# Tuning a nanobody against methylmalonyl-CoA mutase

The target is methylmalonyl-CoA mutase from an unclassified Candidatus Rokubacteria organism, and the sequence used may be a single domain of the enzyme.

Target sequence: MGTQVAARRIRVLLVKTGLDGHDRGVLVVAKALSHAGMEVIYGGLHLRPGQIAKVAAEESVDVVGLSSLSDNHRALVPRIMEELKKVGLDDVMVLLGGFIQDEDVPVMKAAGVAEVFGVGTRLEDIAKYIRTHVRPA

Starting nanobody (VHH) sequence: EVQLQASGGGLVQAGGSLRLSCAASRSIAGVVYMGWYRQAPGKQRELVASIFRTGKTAYPDSVKGRFAISRDNAENTVYLQMNSLKPEDTAVYYCNTVTEDGRDFWGQGTQVTVSS

Structure prediction before any mutation:
């Protein structure tokens, strides 16, 4: 007899990427996702792409959320995707948030990002996206 | 520093082909991303082809099946093969690279003009 309550919680690794000093947004997202019933692992500051992949594997996450405001995401995101592949996490959902120029959105998606959330995205929309798109089956 | 030299543009009849080249001043083996972009007068610059260090490529629907990006690490050059050209493809085409350390480099652009 299965119950809906027994379903595993979605596990999300949130990381502030790069070298900027803005960490406020990622902590607000972490709180919102926790209130939405997800297990949130906050990866901290200054994680390198290989460290992000290691934590994602060790914590068996369903989602890696990247928060970037001023980093060059064109370099950082592909590096993270490469490291995730090396540890066998090809199918982990990767989300990118922050200030992302319009012309970069298709580049990020081509690199493997499932969705890009710009500045001003409602927190419940992020949670809803995760619930509806995390690996079905 | 990476300097990029784009070439191969020109005037071509609709339905024709062109091959654009983007020669880099140093090895591109460690470059994590290379892309071709285009900008027509009065329009925003748009992506037309991407290639990642892994070899994965991507294209917007407007050029998919007609354009092909490739790289030759031995010659430090990225190519854009453009087939079945349309007047709507008329633009200045720019190549772009991003190095592993996050530095972003752009070529000067090459004009492509497709006449009907």
């Amino acid at each position: 007899m299965g119950t809906q309550v027994a379903a595993r919680r979605i596990r999300v690794l949130l990381v502030k990427t790069g070298l900027d000093g803005h960490d406020r947004g990622v902590l607000v997202v972490a709180k919102a996702l926790s209130h939405a019933g997800m297990e949130v692992i906050y990866g901290g500051l200054h994680l390198r792409p290989g460290q992000i992949a290691k934590v994602a594997a060790e914590e068996s996450v369903d989602v890696v959320g990247l928060s970037s405001l001023s980093d060059n995401h064109r370099a950082l995101v592909p590096r993270i995707m490469e490291e995730l592949k090396k540890v066998g996490l090809d199918d982990v959902m990767v989300l990118l948030g922050g200030f992302i120029q319009d012309e970069d959105v298709p580049v990020m998606k081509a690199a493997g990002v499932a969705e890009v959330f710009g500045v001003g995205t409602r927190l419940e929309d992020i949670a809803k996206y995760i619930r509806t798109h995390v690996r079905p089956a | 520093e990476v300097q990029l030299q784009a070439s191969g543009g020109g005037l071509v009849q609709a339905g024709g082909s062109l091959r654009l080249s983007c020669a880099a001043s140093r090895s591109i083996a460690g470059v994590v991303y290379m892309g071709w972009y285009r900008q027509a007068p009065g329009k925003q610059r748009e992506l037309v082809a991407s290639i990642f260090r892994t070899g994965k490529t991507a294209y917007p629907d407007s050029v998919k099946g007609r354009f092909a990006i490739s790289r030759d690490n031995a010659e430090n050059t990225v190519y854009l093969q453009m087939n079945s050209l349309k007047p709507e493809d008329t633009a200045v085409y720019y190549c772009n690279t991003v190095t592993e350390d996050g530095r972003d480099f752009w070529g000067q652009g090459t004009q492509v003009t497709v006449s009907s």

The site is largely helical. Its nonpolar patch includes target Ala75, Pro78, Pro106, Val107, Ala110 and Ala111, accompanied by the charged Arg74, Arg79, Glu82 and Glu103. Numbering runs sequentially along each chain and follows no antibody scheme.

All structures and binding outcomes here come from computation, not measurement. Each variant is built on the running best, initially the starting nanobody, and its mutations are kept only if it improves on that design.

## 1. R53K

Binder Arg53, in CDR2, forms a salt bridge with target Glu82. Compared with the running best, the predicted binding outcome for R53K is a loss. The variant has no reliable pose to inspect. Lysine keeps the positive charge, so arginine's longer reach or forked hydrogen-bonding tip may matter.

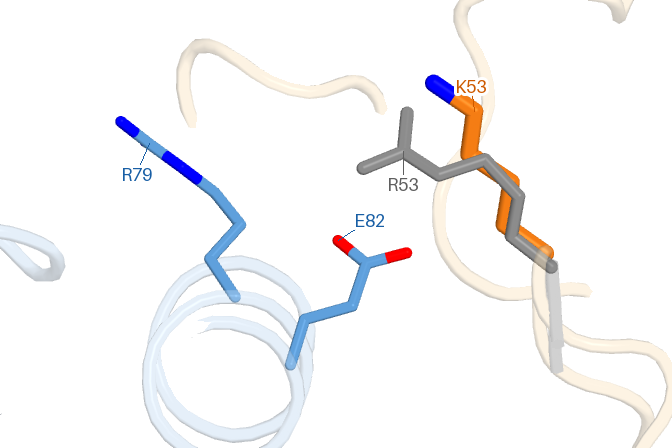
R53K is shown with the old side chain in gray, the new one in orange, and target Arg79 and Glu82 in blue. The close-ups each come from a single predicted structure, whose polar contacts are dashed; the text goes by what most predictions agree on, which may be fewer bonds.

## 2. R53S

Serine replaces the same Glu82-binding arginine with a short, neutral side chain. After R53S, the computed affinity is lower. The binder's placement is uncertain, but serine cannot form a salt bridge, which is a plausible cause.

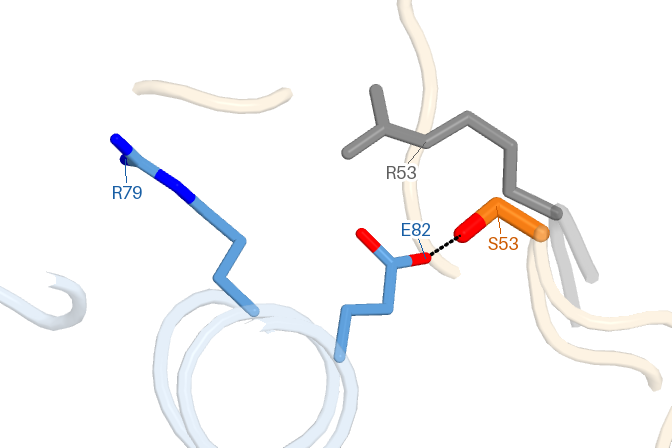
R53S is shown with target Arg79 and Glu82.

## 3. G102D

Binder Gly102, in CDR3, only grazes target Asn72 and Ala75. The G102D variant is predicted to bind worse. No dependable pose emerges, though a carboxylate may be costly to shield from water against these uncharged residues.

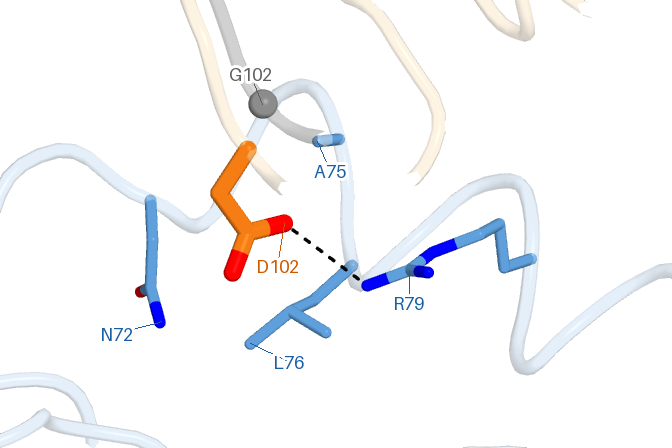
G102D is shown with target Asn72, Ala75, Leu76 and Arg79.

## 4. D104S

Binder Asp104, in CDR3, makes a salt bridge with target Arg74. The modelled binding outcome for D104S is a large gain, and this variant becomes the running best.

Ser104 has no lasting contact with the target, while binder Tyr37 now rests against target Glu103. Giving up the bridge may let the nanobody settle more favorably. Charged groups must shed water to pair, so a salt bridge does not always repay its cost.

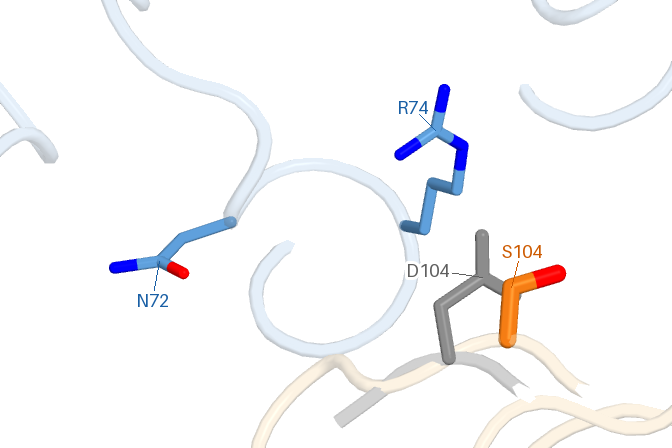
D104S is shown with target Asn72 and Arg74.

## 5. V32Y/R53W

Binder Val32, in CDR1, lies against target Ala75 and Arg79. Binder Arg53 pairs with Glu82 but also sits near the like-charged Arg79. After V32Y/R53W, the predicted affinity is much lower. The model finds no convincing arrangement. Aromatic crowding or the missing salt bridge could be responsible, and this variant cannot separate them.

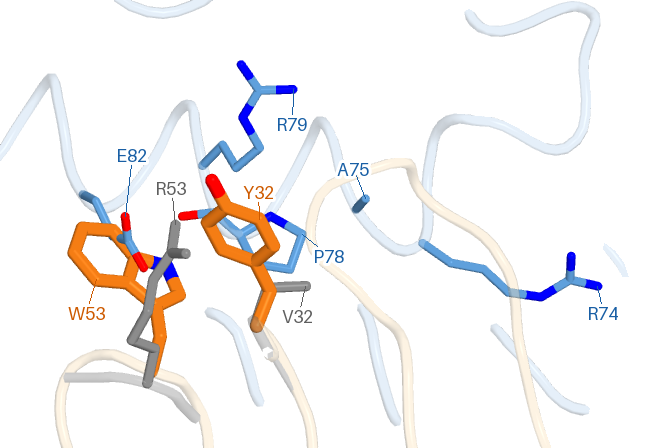
V32Y/R53W is laid onto the earlier design's pose, with target Arg74, Ala75, Pro78, Arg79 and Glu82.

## 6. R103N

Binder Arg103, in CDR3, makes no persistent contact with the target. The R103N variant is expected to bind far worse. Its pose is unresolved, and the contacts do not explain the loss.

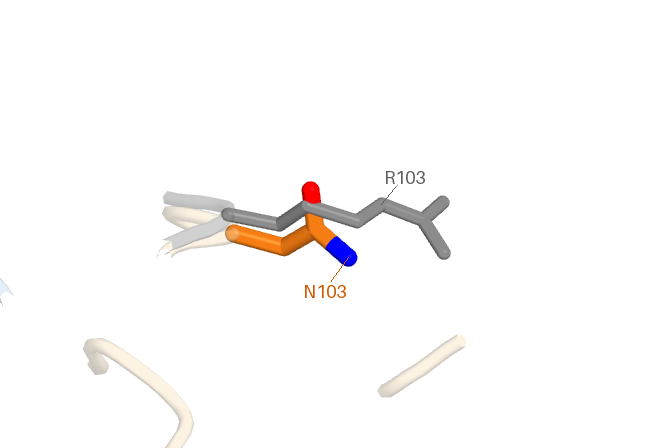
R103N is shown with no target residue near enough to draw.

## 7. G102T

In the running best, binder Gly102 just brushes target Ala75. The computed binding outcome for G102T is a large loss. The variant cannot be placed with confidence. Threonine adds bulk and restricts the backbone, which CDR3 may not accommodate in this design.

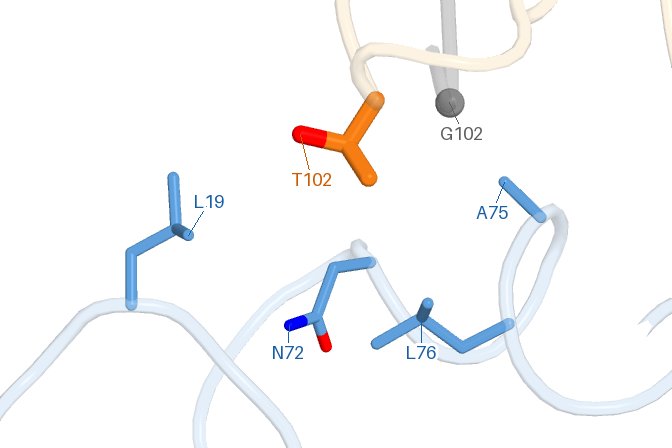
G102T is shown with target Leu19, Asn72, Ala75 and Leu76.

## 8. Y33N/S50Y

Binder Tyr33, in CDR1, leans on target Val107, while Ser50, in CDR2, skims target Ala110. After Y33N/S50Y, the modelled affinity is much lower.

Tyr50 and binder Phe52 now meet Val107, and Asn33 only lightly touches target Arg74 and Pro78. Target Arg79 trades its packing with binder Val32 and Glu100 for contact with Arg53, and binder Ala58 leaves Ala110. Relocating the aromatic ring seems to disturb the wider fit, though neither mutation can be blamed alone.

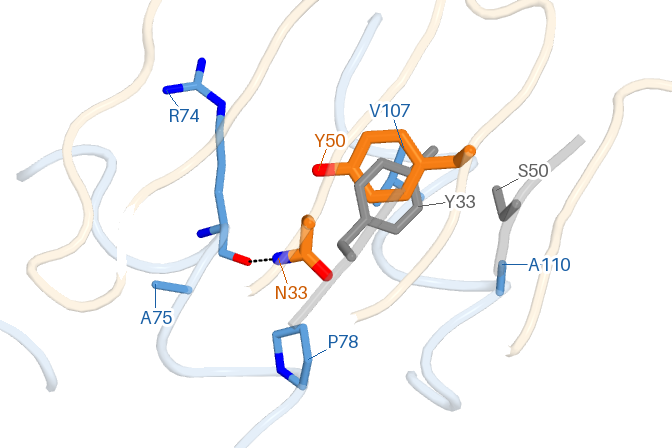
Y33N/S50Y is shown with target Arg74, Ala75, Pro78, Val107 and Ala110.

## 9. D101F

Binder Asp101, in CDR3, has no stable partner on the target. The D101F variant is predicted to bind worse. Phe101 finds no partner either, and neighboring Glu100 loses both its packing and its salt bridge with target Arg79. The mutation probably acts indirectly, by changing the loop's shape.

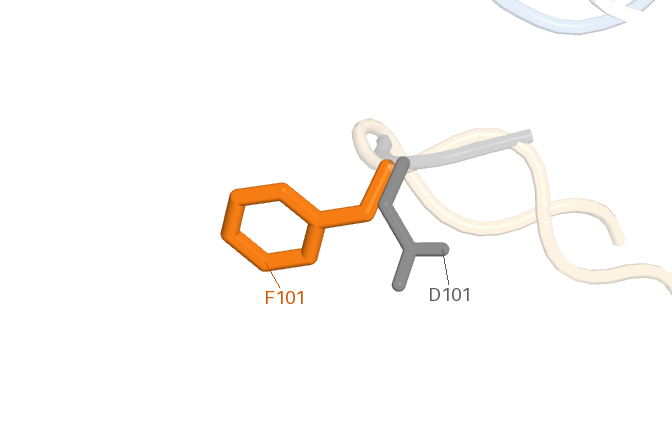
D101F is shown with no target residue close enough to include.

## 10. F52L

Binder Phe52, in CDR2, covers target Pro78, Ala110 and Ala111. The predicted binding outcome for F52L is a gain, so it joins D104S in the running best.

Leu52 keeps Pro78 and Ala111. Binder Val32 now reaches target Pro78, binder Tyr33 reaches target Arg74, and framework Leu47 makes a backbone hydrogen bond to target Glu103. In exchange, Glu103 loses its contact with binder Tyr37 and its salt bridge with binder Arg45, and Leu47 leaves target Pro106. A smaller hydrophobic side chain appears to let the whole interface reseat.

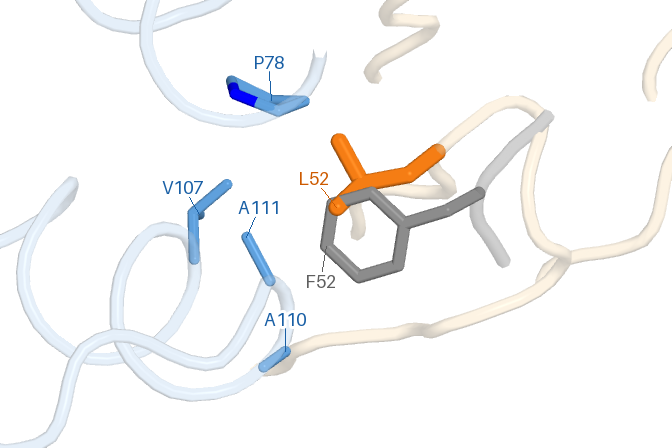
F52L is shown with target Pro78, Val107, Ala110 and Ala111.

## 11. S50A/G102T

Binder Ser50 now sits against target Val107, and Gly102 has no regular target contact. After S50A/G102T, the computed affinity is higher, and both mutations are carried forward.

Ala50 retains the Val107 contact, where a methyl group may suit better than a hydroxyl. Thr102 settles against target Asn72 and Leu76. G102T alone fares very poorly in variant 7, so its effect may depend on Leu52, Ala50 or both. S50A is never tested alone, which leaves the credit with the pair.

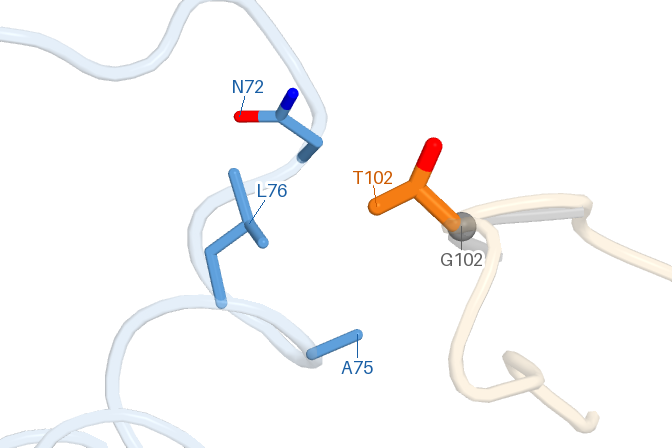
G102T is shown with target Asn72, Ala75 and Leu76.

## 12. V32D/K56M

Binder Val32 nestles among target Ala75, Pro78 and Arg79, while Lys56, in CDR2, touches target Ala110. The V32D/K56M variant is expected to bind far worse. No trustworthy pose results. Putting a charge into valine's largely nonpolar niche is a plausible cause, but K56M may contribute.

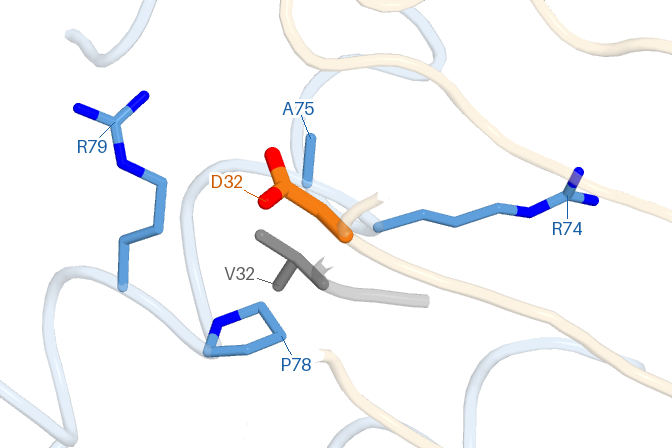
V32D is shown with target Arg74, Ala75, Pro78 and Arg79.

## 13. A50I

Binder Ala50 presents its methyl group to target Val107. Against the running best, the modelled binding outcome for A50I is a large loss.

Ile50 still touches Val107. Binder Arg45 regains its salt bridge with Glu103, Lys56 hydrogen-bonds to the backbone of target Ala110, and binder Val98 meets target Arg74. However, binder Leu47 loses its hydrogen bond and packing with Glu103, and Leu52 leaves target Pro78. The extra bulk probably shifts the nanobody, and the new contacts do not appear to compensate.

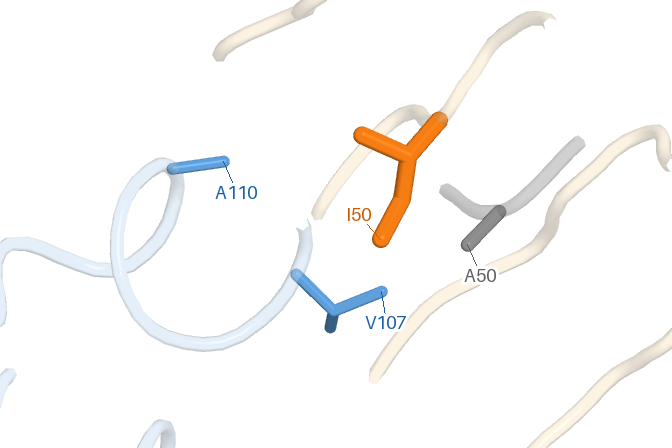
A50I is shown with target Val107 and Ala110.

## 14. A58V

Binder Ala58, in CDR2, fits against target Pro106 and Val107. After A58V, the predicted affinity is much lower. The binding geometry is uncertain, but the space may be too tight for a branched side chain.

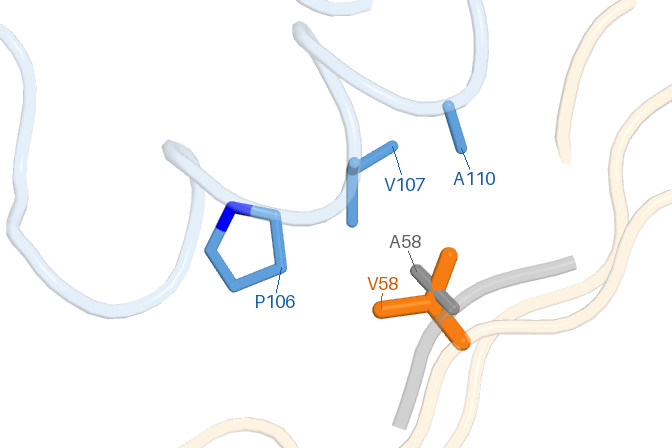
A58V is shown with target Pro106, Val107 and Ala110.

## 15. A58I

Isoleucine now replaces the same alanine beside target Pro106 and Val107. The A58I variant is computed to bind far worse. The nanobody adopts a different pose, with Ile58 against the target's own Leu47 and Val55, outside the original site. Like the valine result, this suggests little spare room at position 58.

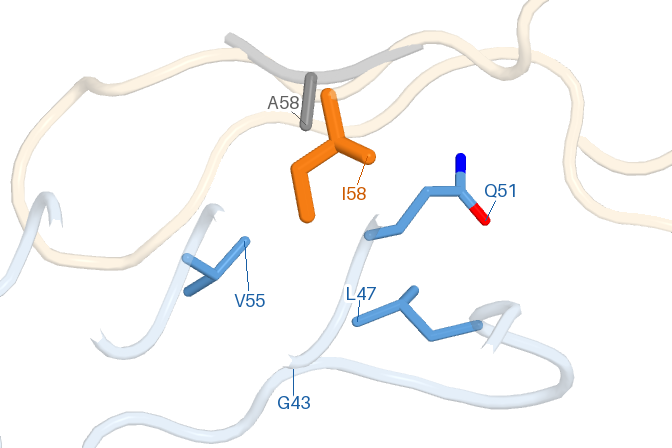
A58I is shown with the old binder laid onto the new pose, beside target Gly43, Leu47, Gln51 and Val55.

## 16. L52F

Binder Leu52 contacts target Pro78 and Ala111, and this mutation restores the starting phenylalanine. The predicted binding outcome for L52F is a large loss.

Phe52 adds target Ala110, and binder Leu47, Lys56 and Val98 gain interactions with target Val107, Ala110 and Arg74, respectively. Yet Leu47 loses its backbone hydrogen bond to Glu103, and binder Ala58 lifts off Pro106 and Val107. The ring seems to prevent the seating that leucine allows, in agreement with variant 10.

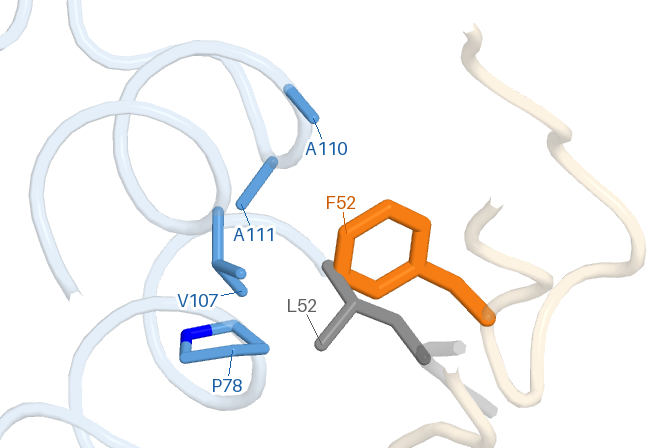
L52F is shown with target Pro78, Val107, Ala110 and Ala111.

## The resulting design and what the target wants

The overall best is variant 11, which carries S50A/F52L/G102T/D104S. It is predicted to bind far better than the starting nanobody, and its interface is modelled with confidence.

Final sequence: EVQLQASGGGLVQAGGSLRLSCAASRSIAGVVYMGWYRQAPGKQRELVAAILRTGKTAYPDSVKGRFAISRDNAENTVYLQMNSLKPEDTAVYYCNTVTEDTRSFWGQGTQVTVSS

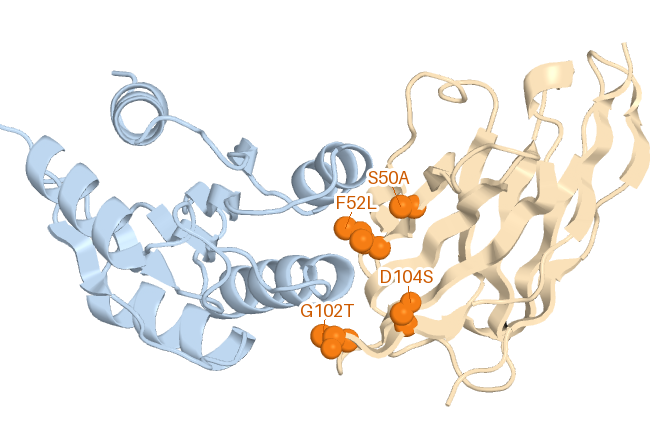
The whole final complex is shown with the target in pale blue, the binder in pale orange, and side chains that differ from the start as orange spheres.

The predictions favor compact nonpolar side chains in CDR2: leucine at 52 against target Pro78 and Ala111, alanine at 50 against Val107, and alanine at 58 against Pro106 and Val107. Binder Val32 and Tyr33 extend this packing, although each is changed only alongside another mutation. Threonine at 102 reaches target Asn72 and Leu76, but is supported only together with Ala50 and Leu52.

Among polar interactions, the predictions favor arginine at 53 facing target Glu82, and serine over aspartate at 104. The best design also has backbone hydrogen bonds linking binder Leu47 to target Glu103 and binder Glu100 to target Arg79.

They argue against added bulk at binder positions 50, 52 and 58, and against aspartate at 102. They also suggest caution with binder Asp101 and Arg103, where the replacements tried lower predicted affinity even though neither residue steadily touches the target.